# An antibody Fv against an SRPBCC family protein: interface review

A loop tryptophan, next to a glutamate, marks this site on an SRPBCC family protein from Planctomycetota. The site continues across a largely polar set of strands to a second loop containing two prolines. The binder is an antibody Fv. Every structure here is computed, and every outcome is inferred from those models rather than measured.

Target sequence: MVEREADGIWITLKEVIFAAPSEVAAAVATASGLCRWLAVIAEYPTEEGETLSISWDREWTHSTDVRVLAYECDRMNDGHARVKWEWFPTPLHEHSTPVELTVSPLPDKGGDTGGARVIVRHGPFLAIDGDLDAILPVADSAESWRWYLCNLRSVLEAKHDMRAIRPL

Starting design: VH: QVQLVQSGAEVKKPGASVKVSCKASGYTFTYYLMHWVRQAPGQGLEWVGWIRPYSGFPFYAQKFRGRVTMTRDTSISTAYMELSRLRSDDTAVYYCARGLTPESNNFFAYWGRGTLVTVSS VL: QAVLTQPPSVSGAPGQRVTISCTGSSSYGERLPAVHWYQQLPGTAPKLLIYGSSDRASGVPDRFSGSKSGTSASLAITGLQAEDEADYYCQSYFVRSKARVFGGGTQLTVL

Predicted starting complex, target first:
Amino acid sequence: MVEREADGIWITLKEVIFAAPSEVAAAVATASGLCRWLAVIAEYPTEEGETLSISWDREWTHSTDVRVLAYECDRMNDGHARVKWEWFPTPLHEHSTPVELTVSPLPDKGGDTGGARVIVRHGPFLAIDGDLDAILPVADSAESWRWYLCNLRSVLEAKHDMRAIRPL
Amino acid sequence: QVQLVQSGAEVKKPGASVKVSCKASGYTFTYYLMHWVRQAPGQGLEWVGWIRPYSGFPFYAQKFRGRVTMTRDTSISTAYMELSRLRSDDTAVYYCARGLTPESNNFFAYWGRGTLVTVSS
Amino acid sequence: QAVLTQPPSVSGAPGQRVTISCTGSSSYGERLPAVHWYQQLPGTAPKLLIYGSSDRASGVPDRFSGSKSGTSASLAITGLQAEDEADYYCQSYFVRSKARVFGGGTQLTVL
């Protein structure tokens, strides 16, 4: 969902994943977890201010370094995680826009069973009235994050990586 | 066309500091990391670090941590590298460089012409 | 500490094929990632020739080619020409240190 908020335009995407909440939390909070659905290779420090490195290929030809803005994962075994990244700009973005991923267990589920909710927040994007080109970065980001969230669900629920052999 | 225009040559004494500039044009300055690479006379290339111009967040090669500061001014699309406590072995040409795409930042497709920094007593 | 080793010099006659090797090692035990190649003419900035081990940069003739196997990479120049006389550098990325590491350079002489 794309909505105007006080500080700009925000993308908020939600996905319910029927997998162990601790596994869902680890999928966003660890290098090996990210490699299941998002990265080909990742080097993920667990401290704020450190640099997360993501490779989109096996050879580190196409990769990026992003700053870790938040890493709140002390309750990861309970299915809770919050991570925030200074996401890299793209040709369709004039600014880096932070991305936040939050994982929490579904209500009324005991222990490490049932499912979890993943929330992606990406923004703020600067709102420019009458500038249709300002919409493109928002649309591209929302489409990409929706696709990756679907892949996360596919991997965790069905053991099927939608990226399989195709570059995005 | 992508252009990286660097400041002129500098002569410094040991213990001083130097600040080199790199003005970018022909692309959106904040989309790409800006790298710094140096080359001592008759020697090979050595990576110094990078800055992300959007946020001003830098990353320094281990050898230079504590002596190098990278900054930028986005209003004039200019990156800066300052090296302090200069030694004679800091004599080098200092290049700014940019990757091929925002996601291809591990190698350098575009280079400034270089700024010679000479450190002599 | 990550190191890329190149021969200090190579030579060839016009029209011949030469190769320049680049061999990686790391104190972290890292595998050799993609290797990139630069040409540096005297008094000029480096110019990207090859990236991703084998992809030619825009405007680079196809007589320049790159390959990688294991811990070693190679730049090949066929149909050697006088203007190919330059210094050549390999470069790679080592993720644990996040370092962009250059080889020591190879001086190519065209006889």

Binder residues carry H: for the heavy chain or L: for the light chain, and unprefixed residues belong to the target. Numbering is sequential along each chain. Each variant is made from, and compared with, the working design, meaning the best so far.

## CDR-L2 and the heavy-chain loops

G to I at position L:52 gives a large predicted loss. This CDR-L2 glycine only grazes T61, and with isoleucine the Fv cannot be placed reliably. There may be no room for a branched side chain.

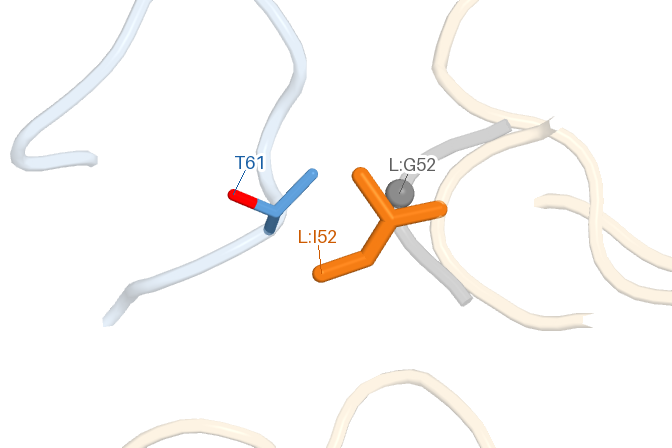
G to I at position L:52 near T61, with the old residue gray, the new one orange and the target blue. The close-ups each come from a single predicted structure, whose polar contacts are dashed; the text follows the consensus of the predictions, so the two can differ.

W to H at position H:50, Y to E at H:54 and A to K at L:34 together score far below the working design. The original residues respectively brush D65, rest on H95 and S96, and pair backbones with E59. The variant yields no trustworthy complex, so the cause cannot be assigned.

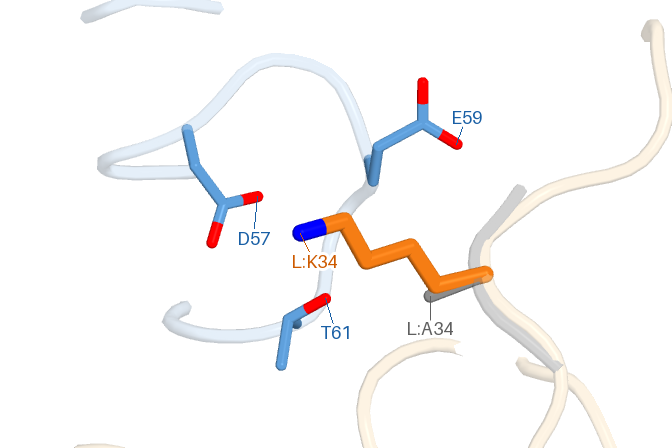
A to K at position L:34 near D57, E59 and T61, with the variant overlaid on the earlier pose.

P to K at position H:102 is predicted to be tolerated. Proline lies against P91, whereas lysine lies against F88, so CDR-H3 apparently trades one nonpolar contact for another. The starting design stays in place.

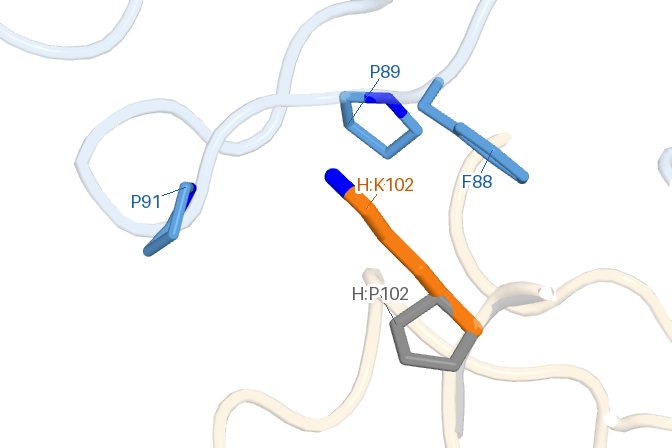
P to K at position H:102, with F88, P89 and P91.

## CDR-L3 over W60 and the strands

K to H at position L:98 scores level with the working design and is not kept. Lysine packs against T51 and hydrogen-bonds to S53, while histidine hardly reaches either. The contacts do not explain why this costs so little.

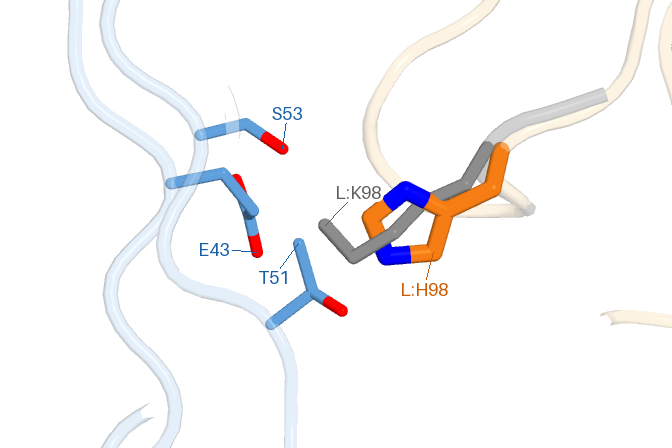
K to H at position L:98, with E43, T51 and S53.

Y to W at position L:93 with R to D at L:96 is disfavored by the calculation. Either aromatic ring meets W60, but the new aspartate puts a negative charge close to E43. Repulsion is a plausible cause, although neither mutation is tested alone.

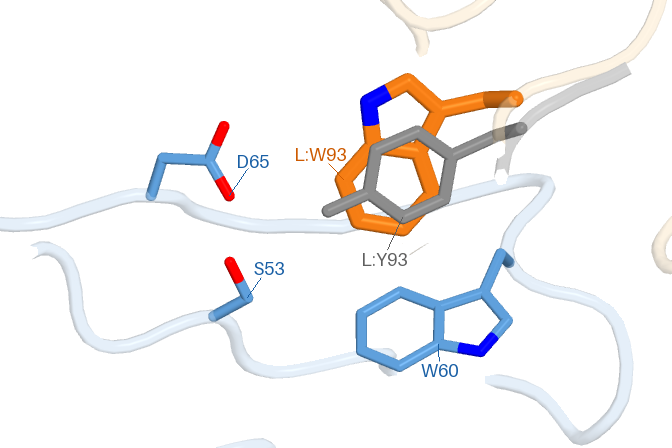
Y to W at position L:93, with S53, W60 and D65.

P to V at position L:33 with Y to R at L:93 brings a predicted gain. In CDR-L1, valine packs against E59 and W60, where proline only skims E59. Arginine keeps the W60 contact and adds a hydrogen bond to S53 and a salt bridge to D65. Its long stem and charged tip seem to suit a spot where an aromatic ring adjoins an acid. Both mutations enter the working design.

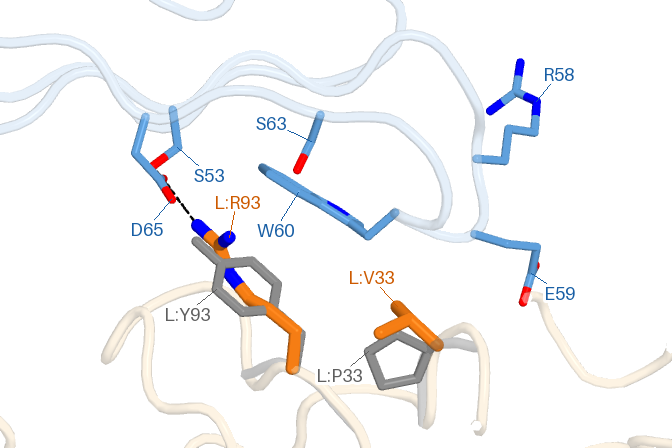
Y to R at position L:93 and P to V at L:33, with S53, E59, W60 and D65.

V to G at position L:33, S to N at L:53 and R to Y at L:93 score below the new working design. L:N53 gains a hydrogen bond to E59, but glycine gives up the valine packing and tyrosine retains only W60. L:R31 also loses its bonds to R58 and E59. The losses appear to outweigh the added bond.

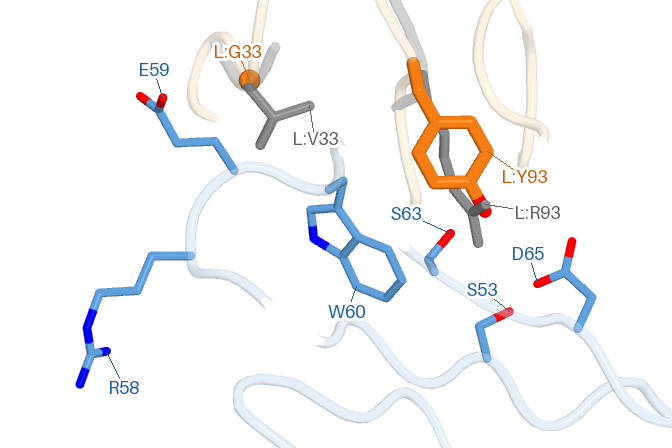
R to Y at position L:93 and V to G at L:33, with S53, E59, W60 and D65.

R to M at position L:93 with R to N at L:100 is predicted to be severely damaging. Methionine still covers W60, but both salt bridges to D65 disappear, along with the L:93 bond to S53 and heavy-chain contacts with D65. This suggests that nonpolar packing cannot replace charge pairing here.

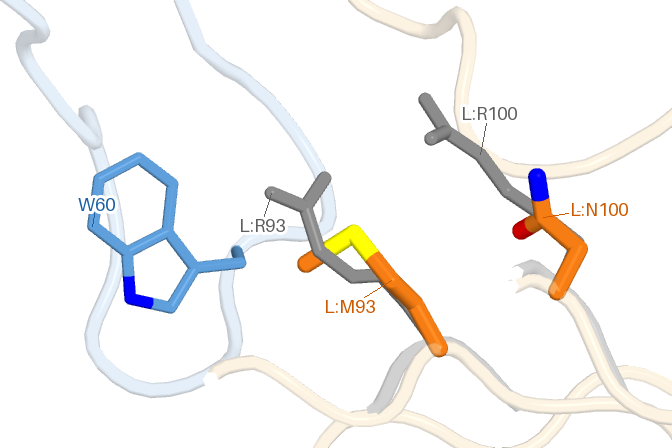
R to M at position L:93 and R to N at L:100 near W60, with the old binder overlaid on the new pose.

## The strand face from T51 to R67

F to Y at position H:57 makes no clear predicted difference and is not adopted. Both rings lie against R67, and the hydroxyl adds hydrogen bonds to T51 and the G49 backbone. These may merely replace bonds to water.

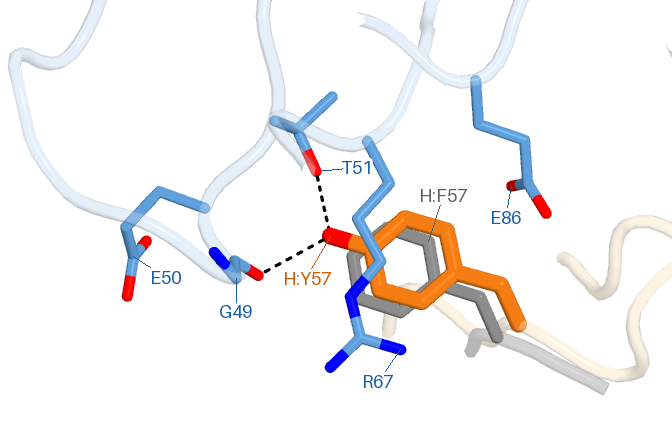
F to Y at position H:57, with G49, T51 and R67.

F to I at position H:57 with F to Y at H:59 produces a predicted loss. Isoleucine still meets R67, and either ring at H:59 only grazes T51, so the contacts offer no explanation. A flat ring may fit the arginine better.

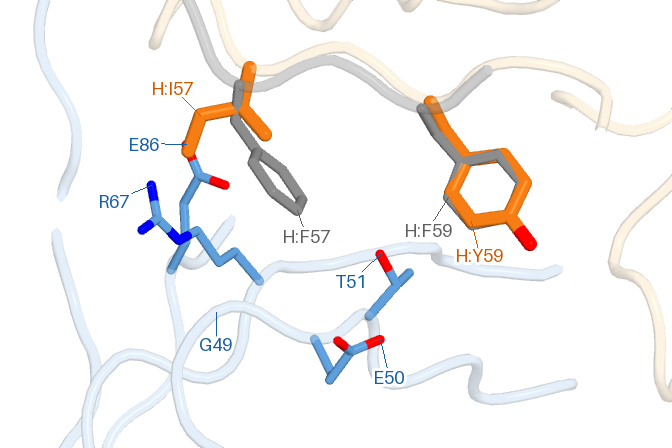
F to I at position H:57 and F to Y at H:59, with T51 and R67.

R to N at position L:93 is disfavored. The short, neutral asparagine loses the S53 hydrogen bond and the D65 salt bridge, and scarcely reaches W60. This single mutation shows that the arginine matters to the prediction in its own right, probably through both reach and charge.

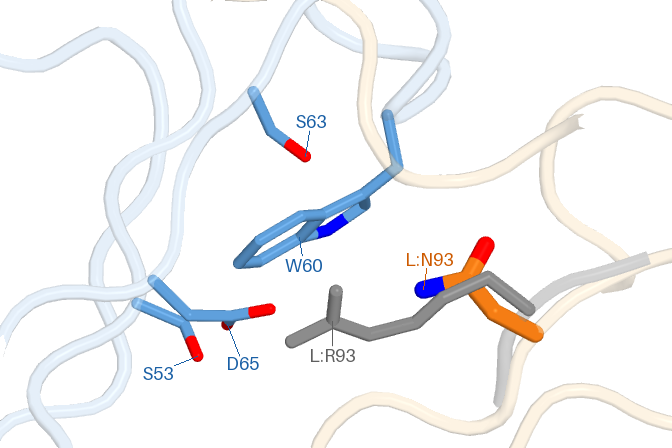
R to N at position L:93, with S53, W60 and D65.

N to H at position H:106 with R to N at L:96 scores far below the working design. Histidine keeps the S63 hydrogen bond but exchanges the bond to the W60 backbone for packing. L:N96 brushes E43, where the arginine has no stable contact. The bonds from H:S104 to H62 and L:R93 to S53 also vanish. A disturbed polar network may be responsible, despite new contacts elsewhere.

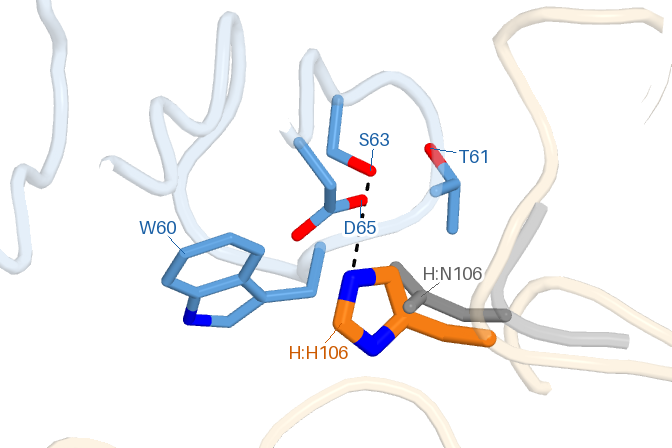
N to H at position H:106, with W60, T61 and S63.

W to Y at position H:50, R to Y at H:52 and E to Q at H:103 are together predicted to be damaging. H:Y50 loses most of the tryptophan's contact with D65, while H:Y52 keeps the bond to the D65 backbone and packs against D65 and F88. H:Q103 preserves backbone pairing with S63 but leaves W56 and F88. The new packing apparently fails to repay what is lost.

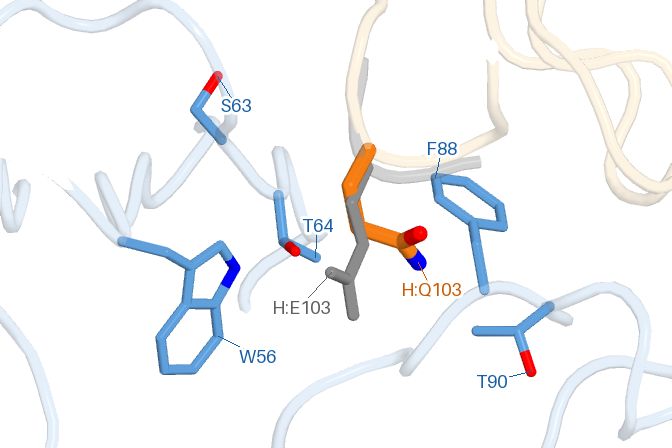
E to Q at position H:103, with W56, S63 and F88.

## The loop around P89

Y to H at position H:54, F to Y at H:107 and Y to N at L:28 are favored by the calculation. Histidine retains the tyrosine's packing against H95 and S96, extends it to P89 and E94, and hydrogen-bonds to the H95 and S96 backbones. Either residue at H:107 only skims T61, and L:28 has no lasting target contact. The compact polar ring is the likeliest contributor, but it is not isolated. All three mutations carry forward.

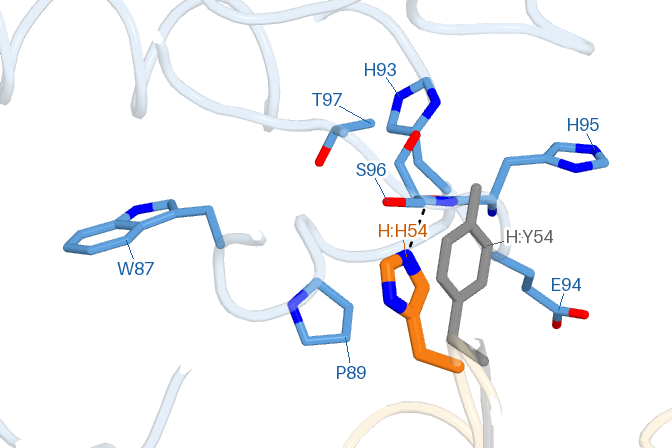
Y to H at position H:54, with P89, E94, H95 and S96.

## The surroundings of D65

W to F at position H:50, F to G at H:57 and R to L at L:93 give a predicted loss. H:50 no longer reaches D65, glycine leaves R67 without its ring, and leucine keeps W60 but cannot bond to S53 or D65. A new salt bridge from H:R52 to D65 seems insufficient compensation.

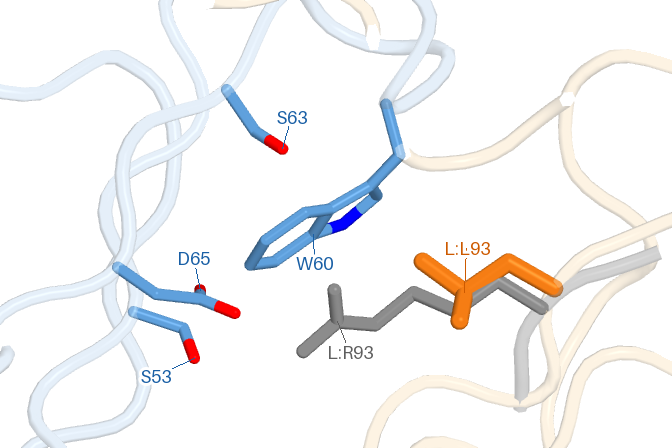
R to L at position L:93, with S53, W60 and D65.

W to E at position H:50 with K to N at L:98 is strongly disfavored. Glutamate replaces the ring against D65 with a like charge, and asparagine loses the lysine's hold on T51 and S53. Since histidine at L:98 is tolerated in an earlier background, suspicion falls mainly on the glutamate.

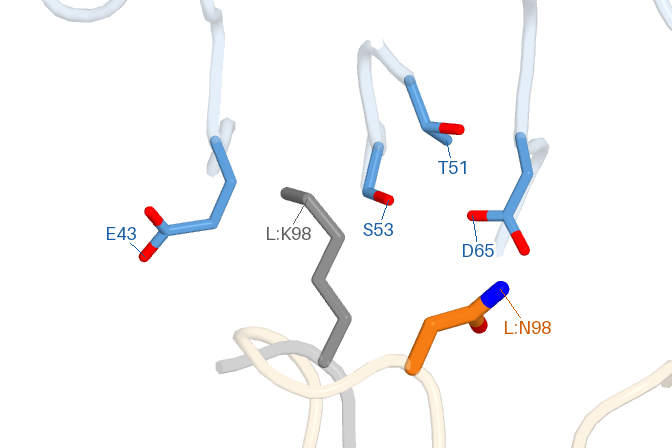
K to N at position L:98, with T51, S53 and D65.

N to I at position H:105 is predicted to be advantageous and joins the working design. Asparagine makes no consistent target contact, whereas isoleucine lies along S63, T64 and D65. Covering this strand probably supplies the gain, even though H:H54 loses its bonds to the H95 and S96 backbones.

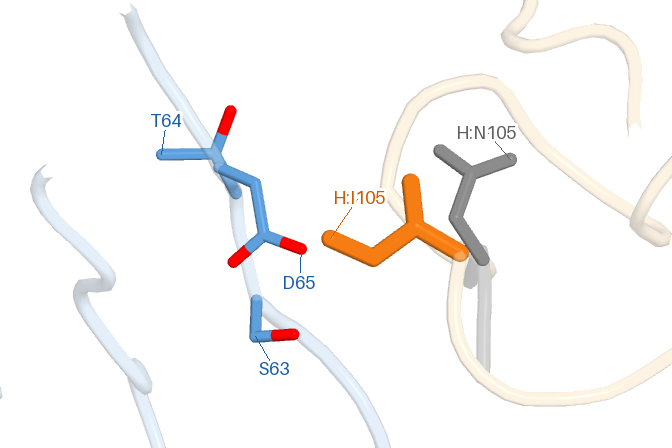
N to I at position H:105, with S63, T64 and D65.

## The assembled interface

The best design overall carries L:N28, L:V33, L:R93, H:H54, H:I105 and H:Y107. It scores far above the start, and its interface is predicted with confidence.

Final design: VH: QVQLVQSGAEVKKPGASVKVSCKASGYTFTYYLMHWVRQAPGQGLEWVGWIRPHSGFPFYAQKFRGRVTMTRDTSISTAYMELSRLRSDDTAVYYCARGLTPESINYFAYWGRGTLVTVSS VL: QAVLTQPPSVSGAPGQRVTISCTGSSSNGERLVAVHWYQQLPGTAPKLLIYGSSDRASGVPDRFSGSKSGTSASLAITGLQAEDEADYYCQSRFVRSKARVFGGGTQLTVL

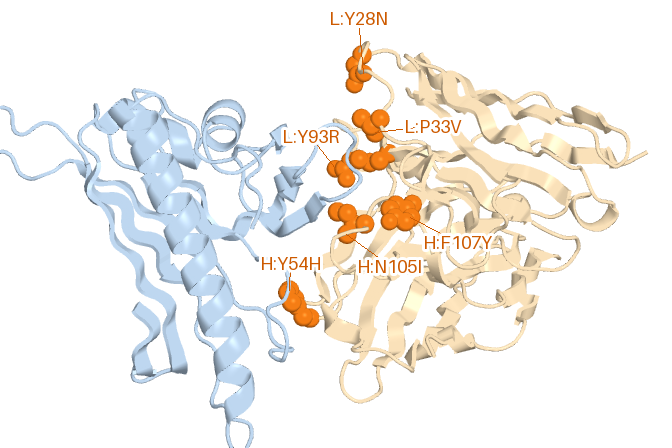
The final complex, with the target pale blue, the binder pale orange and side chains that differ from the start as orange spheres.

## What the target wants from a binder

The predictions favor positive charge and close packing around D65. L:R93 and L:R100 supply salt bridges, H:W50 a large ring, and H:I105 a branched nonpolar side chain. Single mutations support L:R93 and H:I105, while the evidence for the others comes from combinations.

On the W60 loop, the favored model has valines at L:33 and L:95 against the tryptophan, L:R31 and L:K68 paired with E59, and L:A34 and H:N106 bonded to the backbone. Elsewhere, the calculations lean toward an aromatic ring at H:57 against R67 and, tentatively, histidine at H:54 beside P89. H:102 and L:98 each tolerate a different side chain.

The predictions argue against bulk at L:52, acidic side chains close to D65 or E43, and removal of the arginines facing D65. An added hydrogen bond alone does not guarantee a predicted gain.